Reading a nanobody interface with a surfactin thioesterase

A phenylalanine in one of the target's loops marks this site, alongside a glycine-rich turn and helices bearing both oily and charged side chains. The target is the surfactin synthase thioesterase subunit from Bacillales, and the binder is a 112-residue nanobody, numbered sequentially along its chain.

Target sequence: MREIKLFCLPYAGGSATAIYGRWKKYLHPQIECFPIELAGRGHRFAEPLYTTWKHAVEELFDLVKPHLDGSPVAFFGYSMGSILAFELAHKMKDWNEQDPVHLFLAARAAPNRQRNRPNIHHLPDRAFLDEVMKMGGTPEEILKHQELLHLFLPVLRADFKMTETYECPAKKVELHCDLSALGGVEDRISREDLLAWSSYTKGNTSVHLFDGSHFFIHEHTEGMIHLIHQKLLHPSLV

Starting nanobody: EVQLVESGGGLVQAGGSLRLSCVASGITLSDSLNAWYRQPPGNERDWVATIIATVERYADSVKGRFTVSRDNAKNTLYLQMNSLEPEDTATYYCWDYDNNIWGQGTLVTVSS

Predicted structure:
């Protein structure tokens, strides 16, 4: 029986293995979860940080490529991870002509939508952290202590720079997969911003809203697992 | 279920040593930032030590006396506490950053 390979990409400052590792026990056995760990976090903490999204995508595809054996592939990305998942899906199609069976892109407007937030990656440390705190992704326990902030600041800044300097390159091919765009009801990303992902695939795009702000992922594991099962599995298995 | 469980606390004389343990179930510690915090009686919880990959960081009040470590095979975080002082008296908690999960704590009492 062929398993579906689900590659999962993290939000800025996050560890994919930590975020998605807990999903493994809840995912149906036909779905094999591959958290794609970025340099600079988790067990890769001491590795050099990415300076551009292009270099990140190239390196991350080297982590994906060994798993590409013709089995069905899906990608899940959250915020920064949505950009990476989208680019990796195109990289795969360029490499072996395989479409993913589905894209799950959360908490990120489509690239053809104008960003309404100023870039922050160049701000001085305190101002940068203040802006990150407004987004709600960093626990107060880290924010209270300068020693911990100094551990996290470089990876946060590099990830925001990568996200904020992203310009979607011209694509040689079109994706044909269905796409699920996920958002928080209280986030700054509108339903229209999410639906704009429809311009990036010939397949169908659906929008799924969850209660919460930008980091709704932490409060909706069951709902997101359910959605993944609905989109990837035969109806008799759901 | 996901749990962090601390143990190894107790009563110790000033100048003595204790080793605290934090066993994780339902998550893998080696993929995350792990930390020890402590809550002295009547005070807020305060940071003690952090480990991520091979990097260790310590609060100034414990530098040179405490050592954080992790045994990945046992999925266990440790805090070796030496040269204990009465002001080290607190409930000690382990914390996993990526899952934002705390243990229930283990009490350390340092007598003069």
């Amino acid at each position: 029986m062929r398993e579906i390979k689900l590659f999962c990409l993290p939000y800025a400052g996050g560890s994919a293995t930590a975020i998605y590792g807990r999903w493994k026990k809840y995912l149906h056995p036909q779905i094999e979860c591959f958290p794609i760990e970025l340099a600079g976090r988790g067990h890769r903490f001491a590795e050099p940080l990415y300076t551009t999204w292009k270099h990140a995508v190239e390196e991350l595809f080297d982590l994906v490529k060994p798993h590409l054996d013709g089995s069905p592939v899906a990608f899940f990305g959250y915020s920064m991870g949505s950009i990476l998942a989208f680019e990796l899906a195109h990289k795969m199609k360029d490499w072996n002509e395989q479409d993913p069976v589905h894209l799950f892109l959360a908490a990120r407007a489509a690239p053809n939508r104008q960003r309404n937030r100023p870039n922050i990656h160049h701000l001085p440390d305190r101002a940068f952290l203040d802006e990150v705190m407004k987004m709600g992704g960093t626990p107060e326990e880290i924010l209270k202590h300068q020693e911990l902030l100094h551990l996290f600041l470089p990876v946060l800044r590099a990830d925001f720079k990568m996200t904020e300097t992203y310009e979607c390159p011209a694509k040689k091919v079109e994706l044909h997969c269905d796409l699920s765009a996920l958002g928080g009801v209280e986030d700054r990303i509108s339903r229209e911003d999410l639906l704009a992902w429809s311009s990036y695939t010939k397949g169908n795009t659906s929008v799924h809203l969850f209660d919460g702000s930008h980091f709704f992922i932490h409060e909706h594991t069951e709902g997101m697992i359910h959605l993944i099962h609905q989109k990837l599995l035969h109806p008799s298995l759901v | 279920e996901v749990q962090l469980v601390e143990s190894g606390g107790g009563l110790v004389q000033a100048g003595g040593s204790l080793r605290l343990s934090c066993v994780a179930s339902g998550i893998t510690l080696s993929d995350s930032l792990n930390a020890w915090y402590r809550q002295p009686p009547g005070n807020e919880r305060d940071w003690v030590a952090t480990i991520i990959a091979t990097v260790e960081r310590y609060a100034d009040s414990v530098k040179g006396r405490f050592t954080v470590s992790r045994d990945n095979a046992k999925n266990t975080l440790y805090l070796q506490m030496n040269s204990l002082e009465p002001e080290d008296t607190a409930t000690y908690y382990c914390w996993d950053y990526d899952n934002n999960i705390w243990g229930q704590g283990t009490l350390v009492t340092v007598s003069s």

All structures and outcomes here are computed, and none has been checked by experiment. Each round makes replacements in the parent sequence, the best design so far, and is judged against it. At the outset, the binder's CDR2 loop rests on that phenylalanine, target Phe45, while its CDR3 loop and framework meet the region around target Glu141.

Round 1. Do arginine 57 to serine in CDR2 and asparagine 100 to tyrosine in CDR3 make this a weaker binder? Prediction: Yes, weaker. Arg57 lies against target Leu151 in the parent, while Asn100 has no consistent partner. The variant cannot be placed reliably on the target, so neither replacement can be singled out.

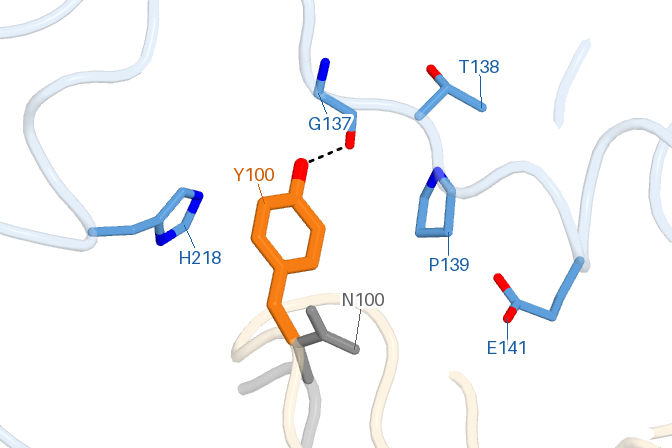
Asparagine 100 to tyrosine near target Pro139 and Glu141, with the old side chain gray, the new one orange and target residues blue. In every panel, a dashed line is a polar contact in that particular model; some don't hold up in repeat predictions, and the text doesn't count them.

Round 2. Is arginine 57 to lysine, with asparagine 99 to arginine in CDR3, an improvement on the parent sequence? Prediction: No, roughly equal. Lys57, also long and positive, keeps the contact with target Leu151. Position 99 trades a hydrogen bond to target Arg22 for contact with target Ala18. The parent stays.

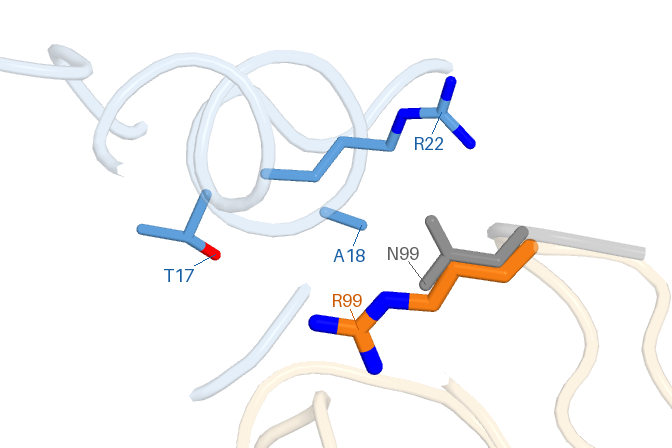
Asparagine 99 to arginine, with target Thr17, Ala18 and Arg22.

Round 3. Would passing over aspartate 98 to tyrosine, in CDR3, mean missing a better binder? Prediction: Yes, it binds better. Asp98 touches only target Ala18, whereas tyrosine also lies against Ser15 and hydrogen bonds to the backbone of Gly42. A long ring with a polar tip seems to suit these small target residues. Binder Asn100 gains contact with target Pro139, though binder Asp31 loses its backbone hydrogen bond to Ser15. This becomes the parent sequence.

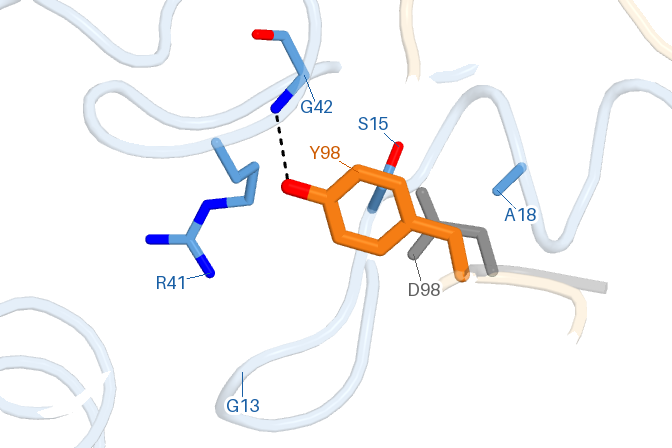
Aspartate 98 to tyrosine, with target Ser15, Ala18 and Gly42.

Round 4. Would asparagine 100 to glycine help or hurt the interaction? Prediction: Hurt. Without a side chain, position 100 loses its hold on target Pro139. Glycine may also make CDR3 more flexible and harder to settle in place.

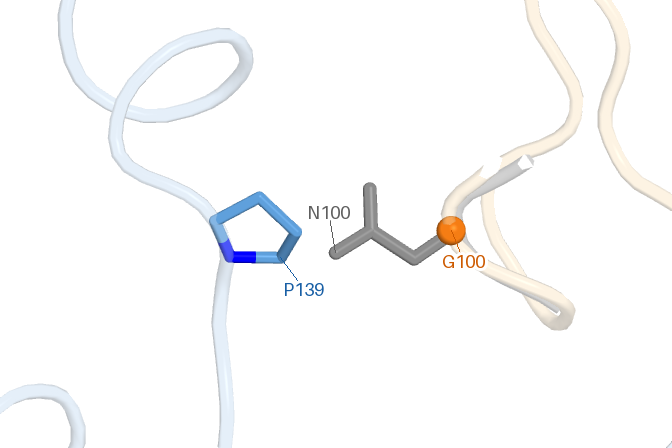
Asparagine 100 to glycine beside target Pro139.

Round 5. Is tyrosine 98 to glutamine likely to be harmful to binding? Prediction: Yes, likely harmful. Glutamine keeps target Ala18 but loses Ser15 and the bond to Gly42, suggesting that polarity alone cannot substitute for tyrosine. The neighbors suffer too: binder Asn99 lets go of target Arg22, and binder Asn100 of target Pro139.

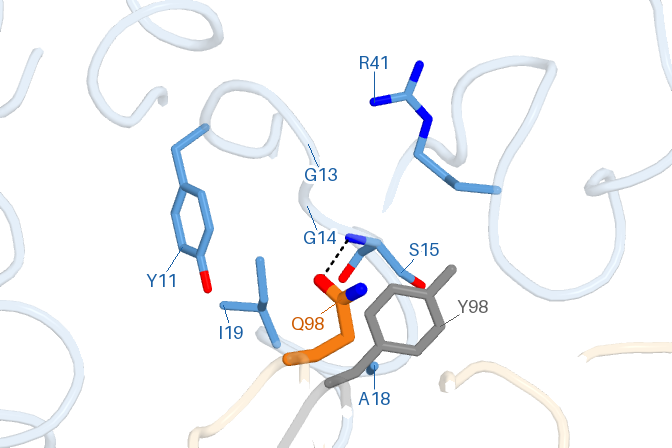
Tyrosine 98 to glutamine, with target Gly14, Ser15 and Ala18.

Round 6. Does leucine 33 to phenylalanine in CDR1, with tyrosine 98 to serine, weaken the binder? Prediction: Yes, it does. Phe33 adds target Ile142 and Leu148 to the leucine's contact with Phe152, but Ser98 retains only target Ala18. The loss at 98 plausibly outweighs any gain at 33, although the pairing leaves that unproven.

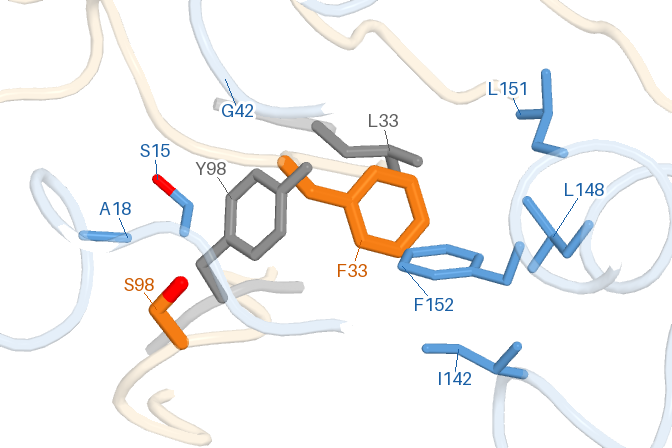
Leucine 33 to phenylalanine and tyrosine 98 to serine, with target Ala18, Ile142, Leu148 and Phe152.

Round 7. Does valine 55 to phenylalanine in CDR2, with tyrosine 98 to phenylalanine, improve on the parent sequence? Prediction: No, a step backward. Position 55 meets target Phe45 either way. Phe98 touches target Gly14, Ser15, Ala18 and Phe152, but has no hydroxyl to bond with Gly42. That missing bond may matter, as may the extra bulk at 55.

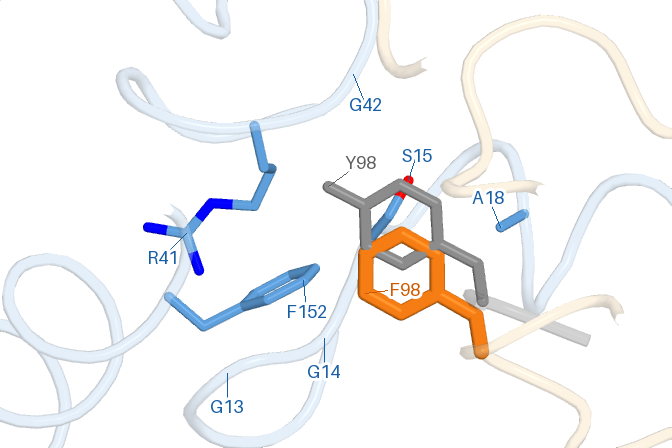
Tyrosine 98 to phenylalanine, with target Gly14, Ser15, Ala18, Gly42 and Phe152.

Round 8. If tyrosine 98 to threonine were left out, would a better binder be missed? Prediction: No, binding declines sharply. No dependable arrangement of the complex emerges. Threonine is presumably too short to span from target Ala18 to Gly42, but there are no contacts to explain why the drop is so large.

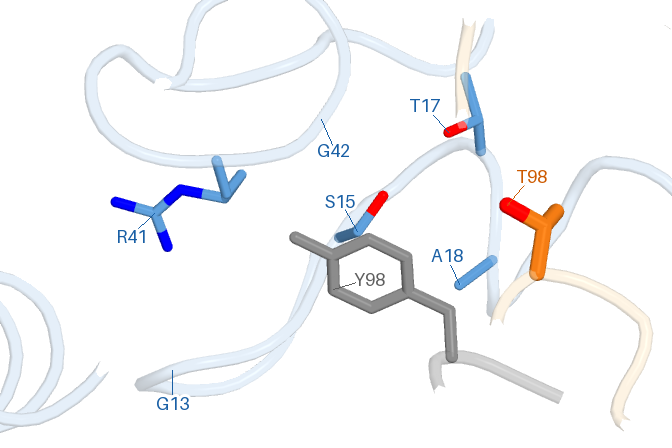
Tyrosine 98 to threonine, with target Ser15, Ala18 and Gly42.

Round 9. Does asparagine 99 to leucine help or hurt? Prediction: It helps. The hydrogen bond to target Arg22 gives way to packing against the same residue. Arginine has a hydrocarbon stretch beneath its charged tip, which may offer leucine a good resting place. Binder Trp95 meanwhile gains target Glu141 and loses Ile142. Leu99 joins the parent sequence.

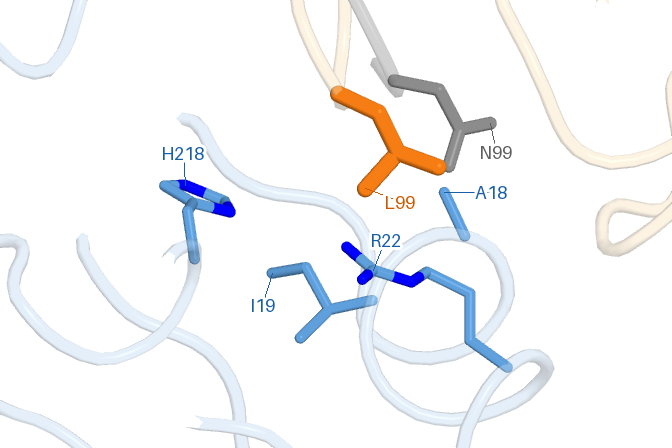
Asparagine 99 to leucine, with target Ala18, Ile19 and Arg22.

Round 10. Are leucine 33 to tryptophan and, in CDR3, tyrosine 97 to phenylalanine likely to harm binding? Prediction: No, likely beneficial. Trp33 keeps target Phe152 and extends to Leu151. Phe97 holds the same target residues as tyrosine did: Pro139, Ile142 and Phe152. A broader ring and one less hydroxyl could each suit this oily patch, so the credit stays with the pair. Both enter the parent sequence.

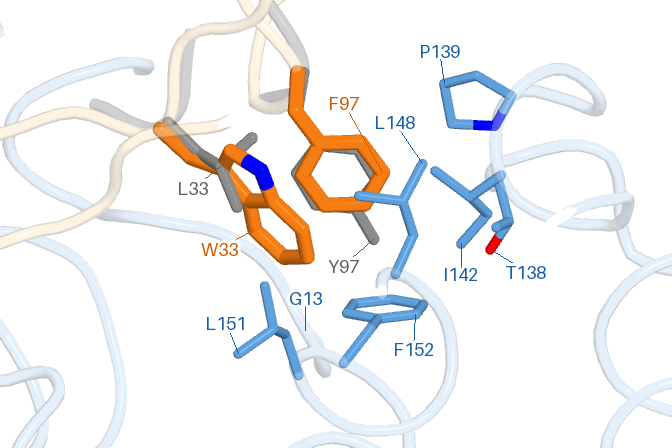
Leucine 33 to tryptophan and tyrosine 97 to phenylalanine, with target Pro139, Ile142, Leu151 and Phe152.

Round 11. Does returning tyrosine 98 to aspartate now give a weaker binder? Prediction: Yes, weaker. In this parent, tyrosine covers target Gly14, Ser15, Ala18 and Gly42, and still bonds to the Gly42 backbone. Aspartate keeps only Ala18. Binder Leu99 also loses target Ala18 and Arg22, hinting that the ring helps position its neighbor.

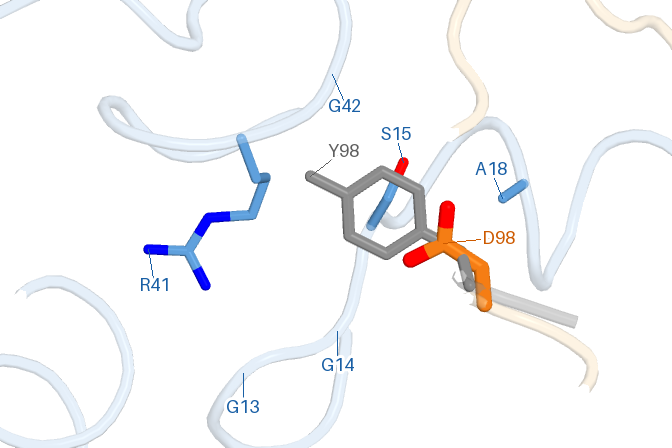
Tyrosine 98 to aspartate, with target Gly14, Ser15, Ala18 and Gly42.

Round 12. Is changing leucine 99 back to asparagine an improvement on the parent sequence? Prediction: No, a setback. The hydrogen bond to target Arg22 returns, but the leucine's packing against Ala18 and Arg22 goes. A polar bond that competes with water may be worth less here than close nonpolar contact.

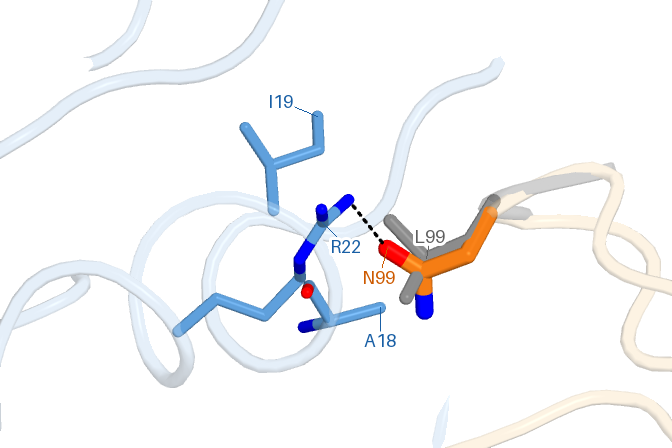
Leucine 99 to asparagine, with target Ala18, Ile19 and Arg22.

Round 13. Would skipping isoleucine 52 to lysine in CDR2, with asparagine 100 to glutamate, cost us a better binder? Prediction: No, binding falls steeply. In the parent, Ile52 rests on target Phe45 and Asn100 on target Pro139, while the variant finds no trustworthy fit. Both replacements bring charge to a nonpolar partner, and either or both could be responsible.

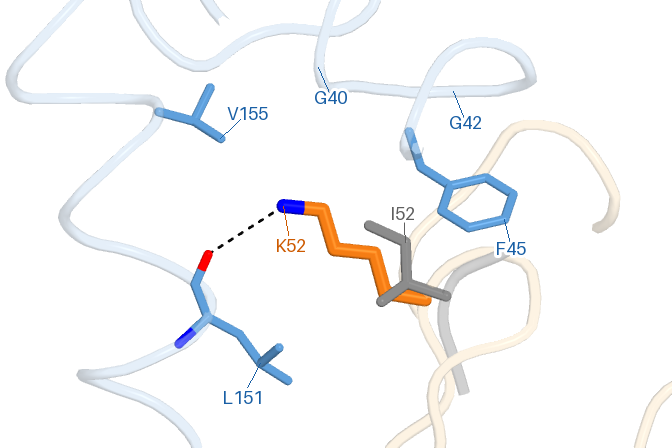
Isoleucine 52 to lysine, with target Phe45, Leu151 and Val155.

Round 14. Would serine 30 to threonine, in CDR1, help or hurt? Prediction: Neither, really. Serine only grazes target His43, and threonine only grazes target Thr17, so the added methyl seems to have little to work with. Contacts shift elsewhere, including a new salt bridge from binder Arg45 to target Glu141, with no clear net gain. The parent stays.

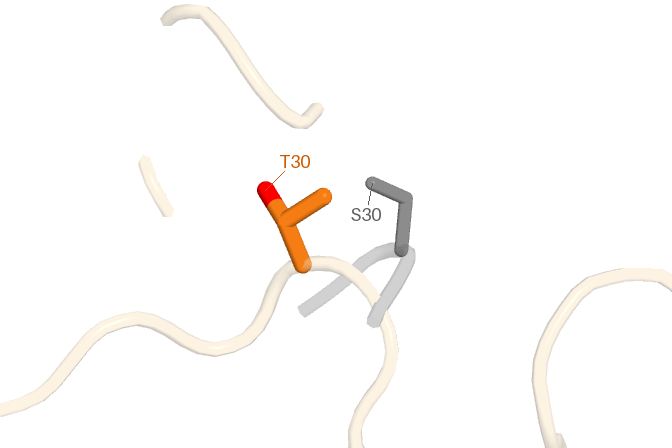
Serine 30 to threonine, with no target residue near enough to be drawn.

Round 15. Is phenylalanine 97 to leucine likely to be harmful? Prediction: No, likely neutral. Leucine loses target Pro139 but keeps Ile142 and Phe152, and binder Tyr98 picks up target Arg41. Nonpolar character appears to count for more than a ring at this position. The parent keeps Phe97.

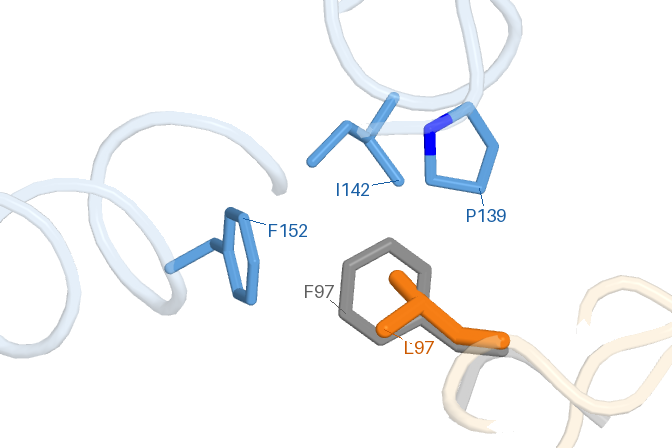
Phenylalanine 97 to leucine, with target Pro139, Ile142 and Phe152.

Round 16. Does aspartate 31 to leucine in CDR1, with leucine 99 to asparagine, make a weaker binder? Prediction: Yes, a weaker one. Leu31 settles against target Thr17 and His43, which aspartate merely brushes, but Asn99 hardly reaches target Ala18 and Arg22. Since Asn99 alone is unfavorable in round 12, it is the likelier cause, and the worth of Leu31 remains open.

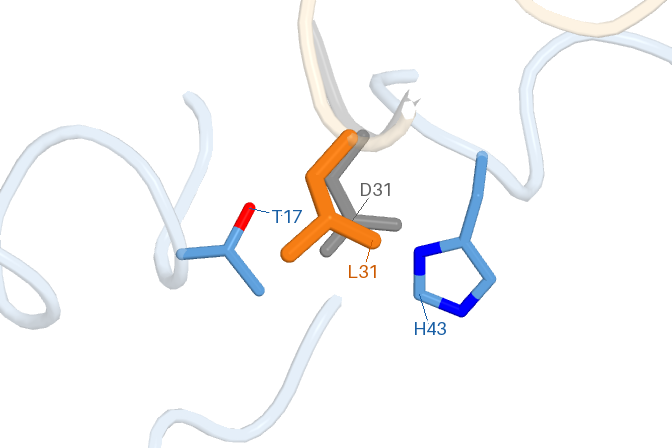
Aspartate 31 to leucine, with target Thr17 and His43.

Round 17. Is leucine 99 to phenylalanine an advance on the parent sequence? Prediction: No, a step down. Both side chains meet target Ala18 and Arg22, although binder Tyr98 loses target Gly14 in the variant. The contacts explain little, but the larger, flat ring may fit less comfortably than leucine.

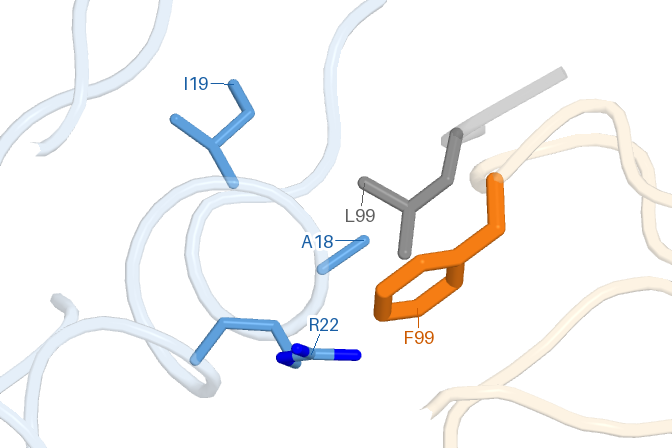
Leucine 99 to phenylalanine, with target Ala18, Ile19 and Arg22.

The best design is the one from round 10, carrying Trp33, Phe97, Tyr98 and Leu99. It is predicted to bind far better than the starting nanobody, and its interface is modelled with confidence.

Final nanobody: EVQLVESGGGLVQAGGSLRLSCVASGITLSDSWNAWYRQPPGNERDWVATIIATVERYADSVKGRFTVSRDNAKNTLYLQMNSLEPEDTATYYCWDFYLNIWGQGTLVTVSS

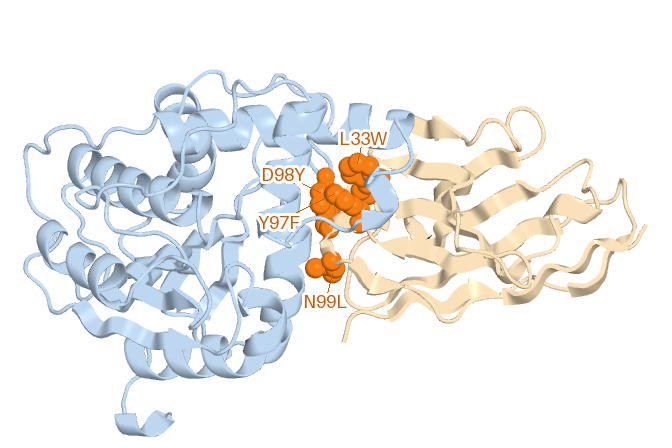
The final complex, with the target pale blue, the binder pale orange and the side chains that differ from the start as orange spheres.

What does this target want from a binder? The predictions favor tyrosine at binder position 98, where it covers the target's Gly14, Ser15 and Ala18 and bonds to the Gly42 backbone. At 99 they favor leucine against target Ala18 and Arg22, over both asparagine and phenylalanine. For the target's oily patch of Ile142, Leu151 and Phe152, they favor tryptophan at 33 together with a nonpolar residue at 97, where phenylalanine and leucine serve about equally. Asn100 is worth keeping against target Pro139.

The rest of the modelled interface is retained, mostly without being tested. Binder Ile52 and Val55 rest on target Phe45, binder Trp47 and Thr50 meet target Leu148, and binder Tyr37, Trp95 and Trp102 surround target Glu141. Binder Glu44 and Asp46 add polar links to target Lys144 and His145, respectively.

The predictions argue against smaller polar residues at 98, glycine at 100, and lysine at 52 combined with glutamate at 100.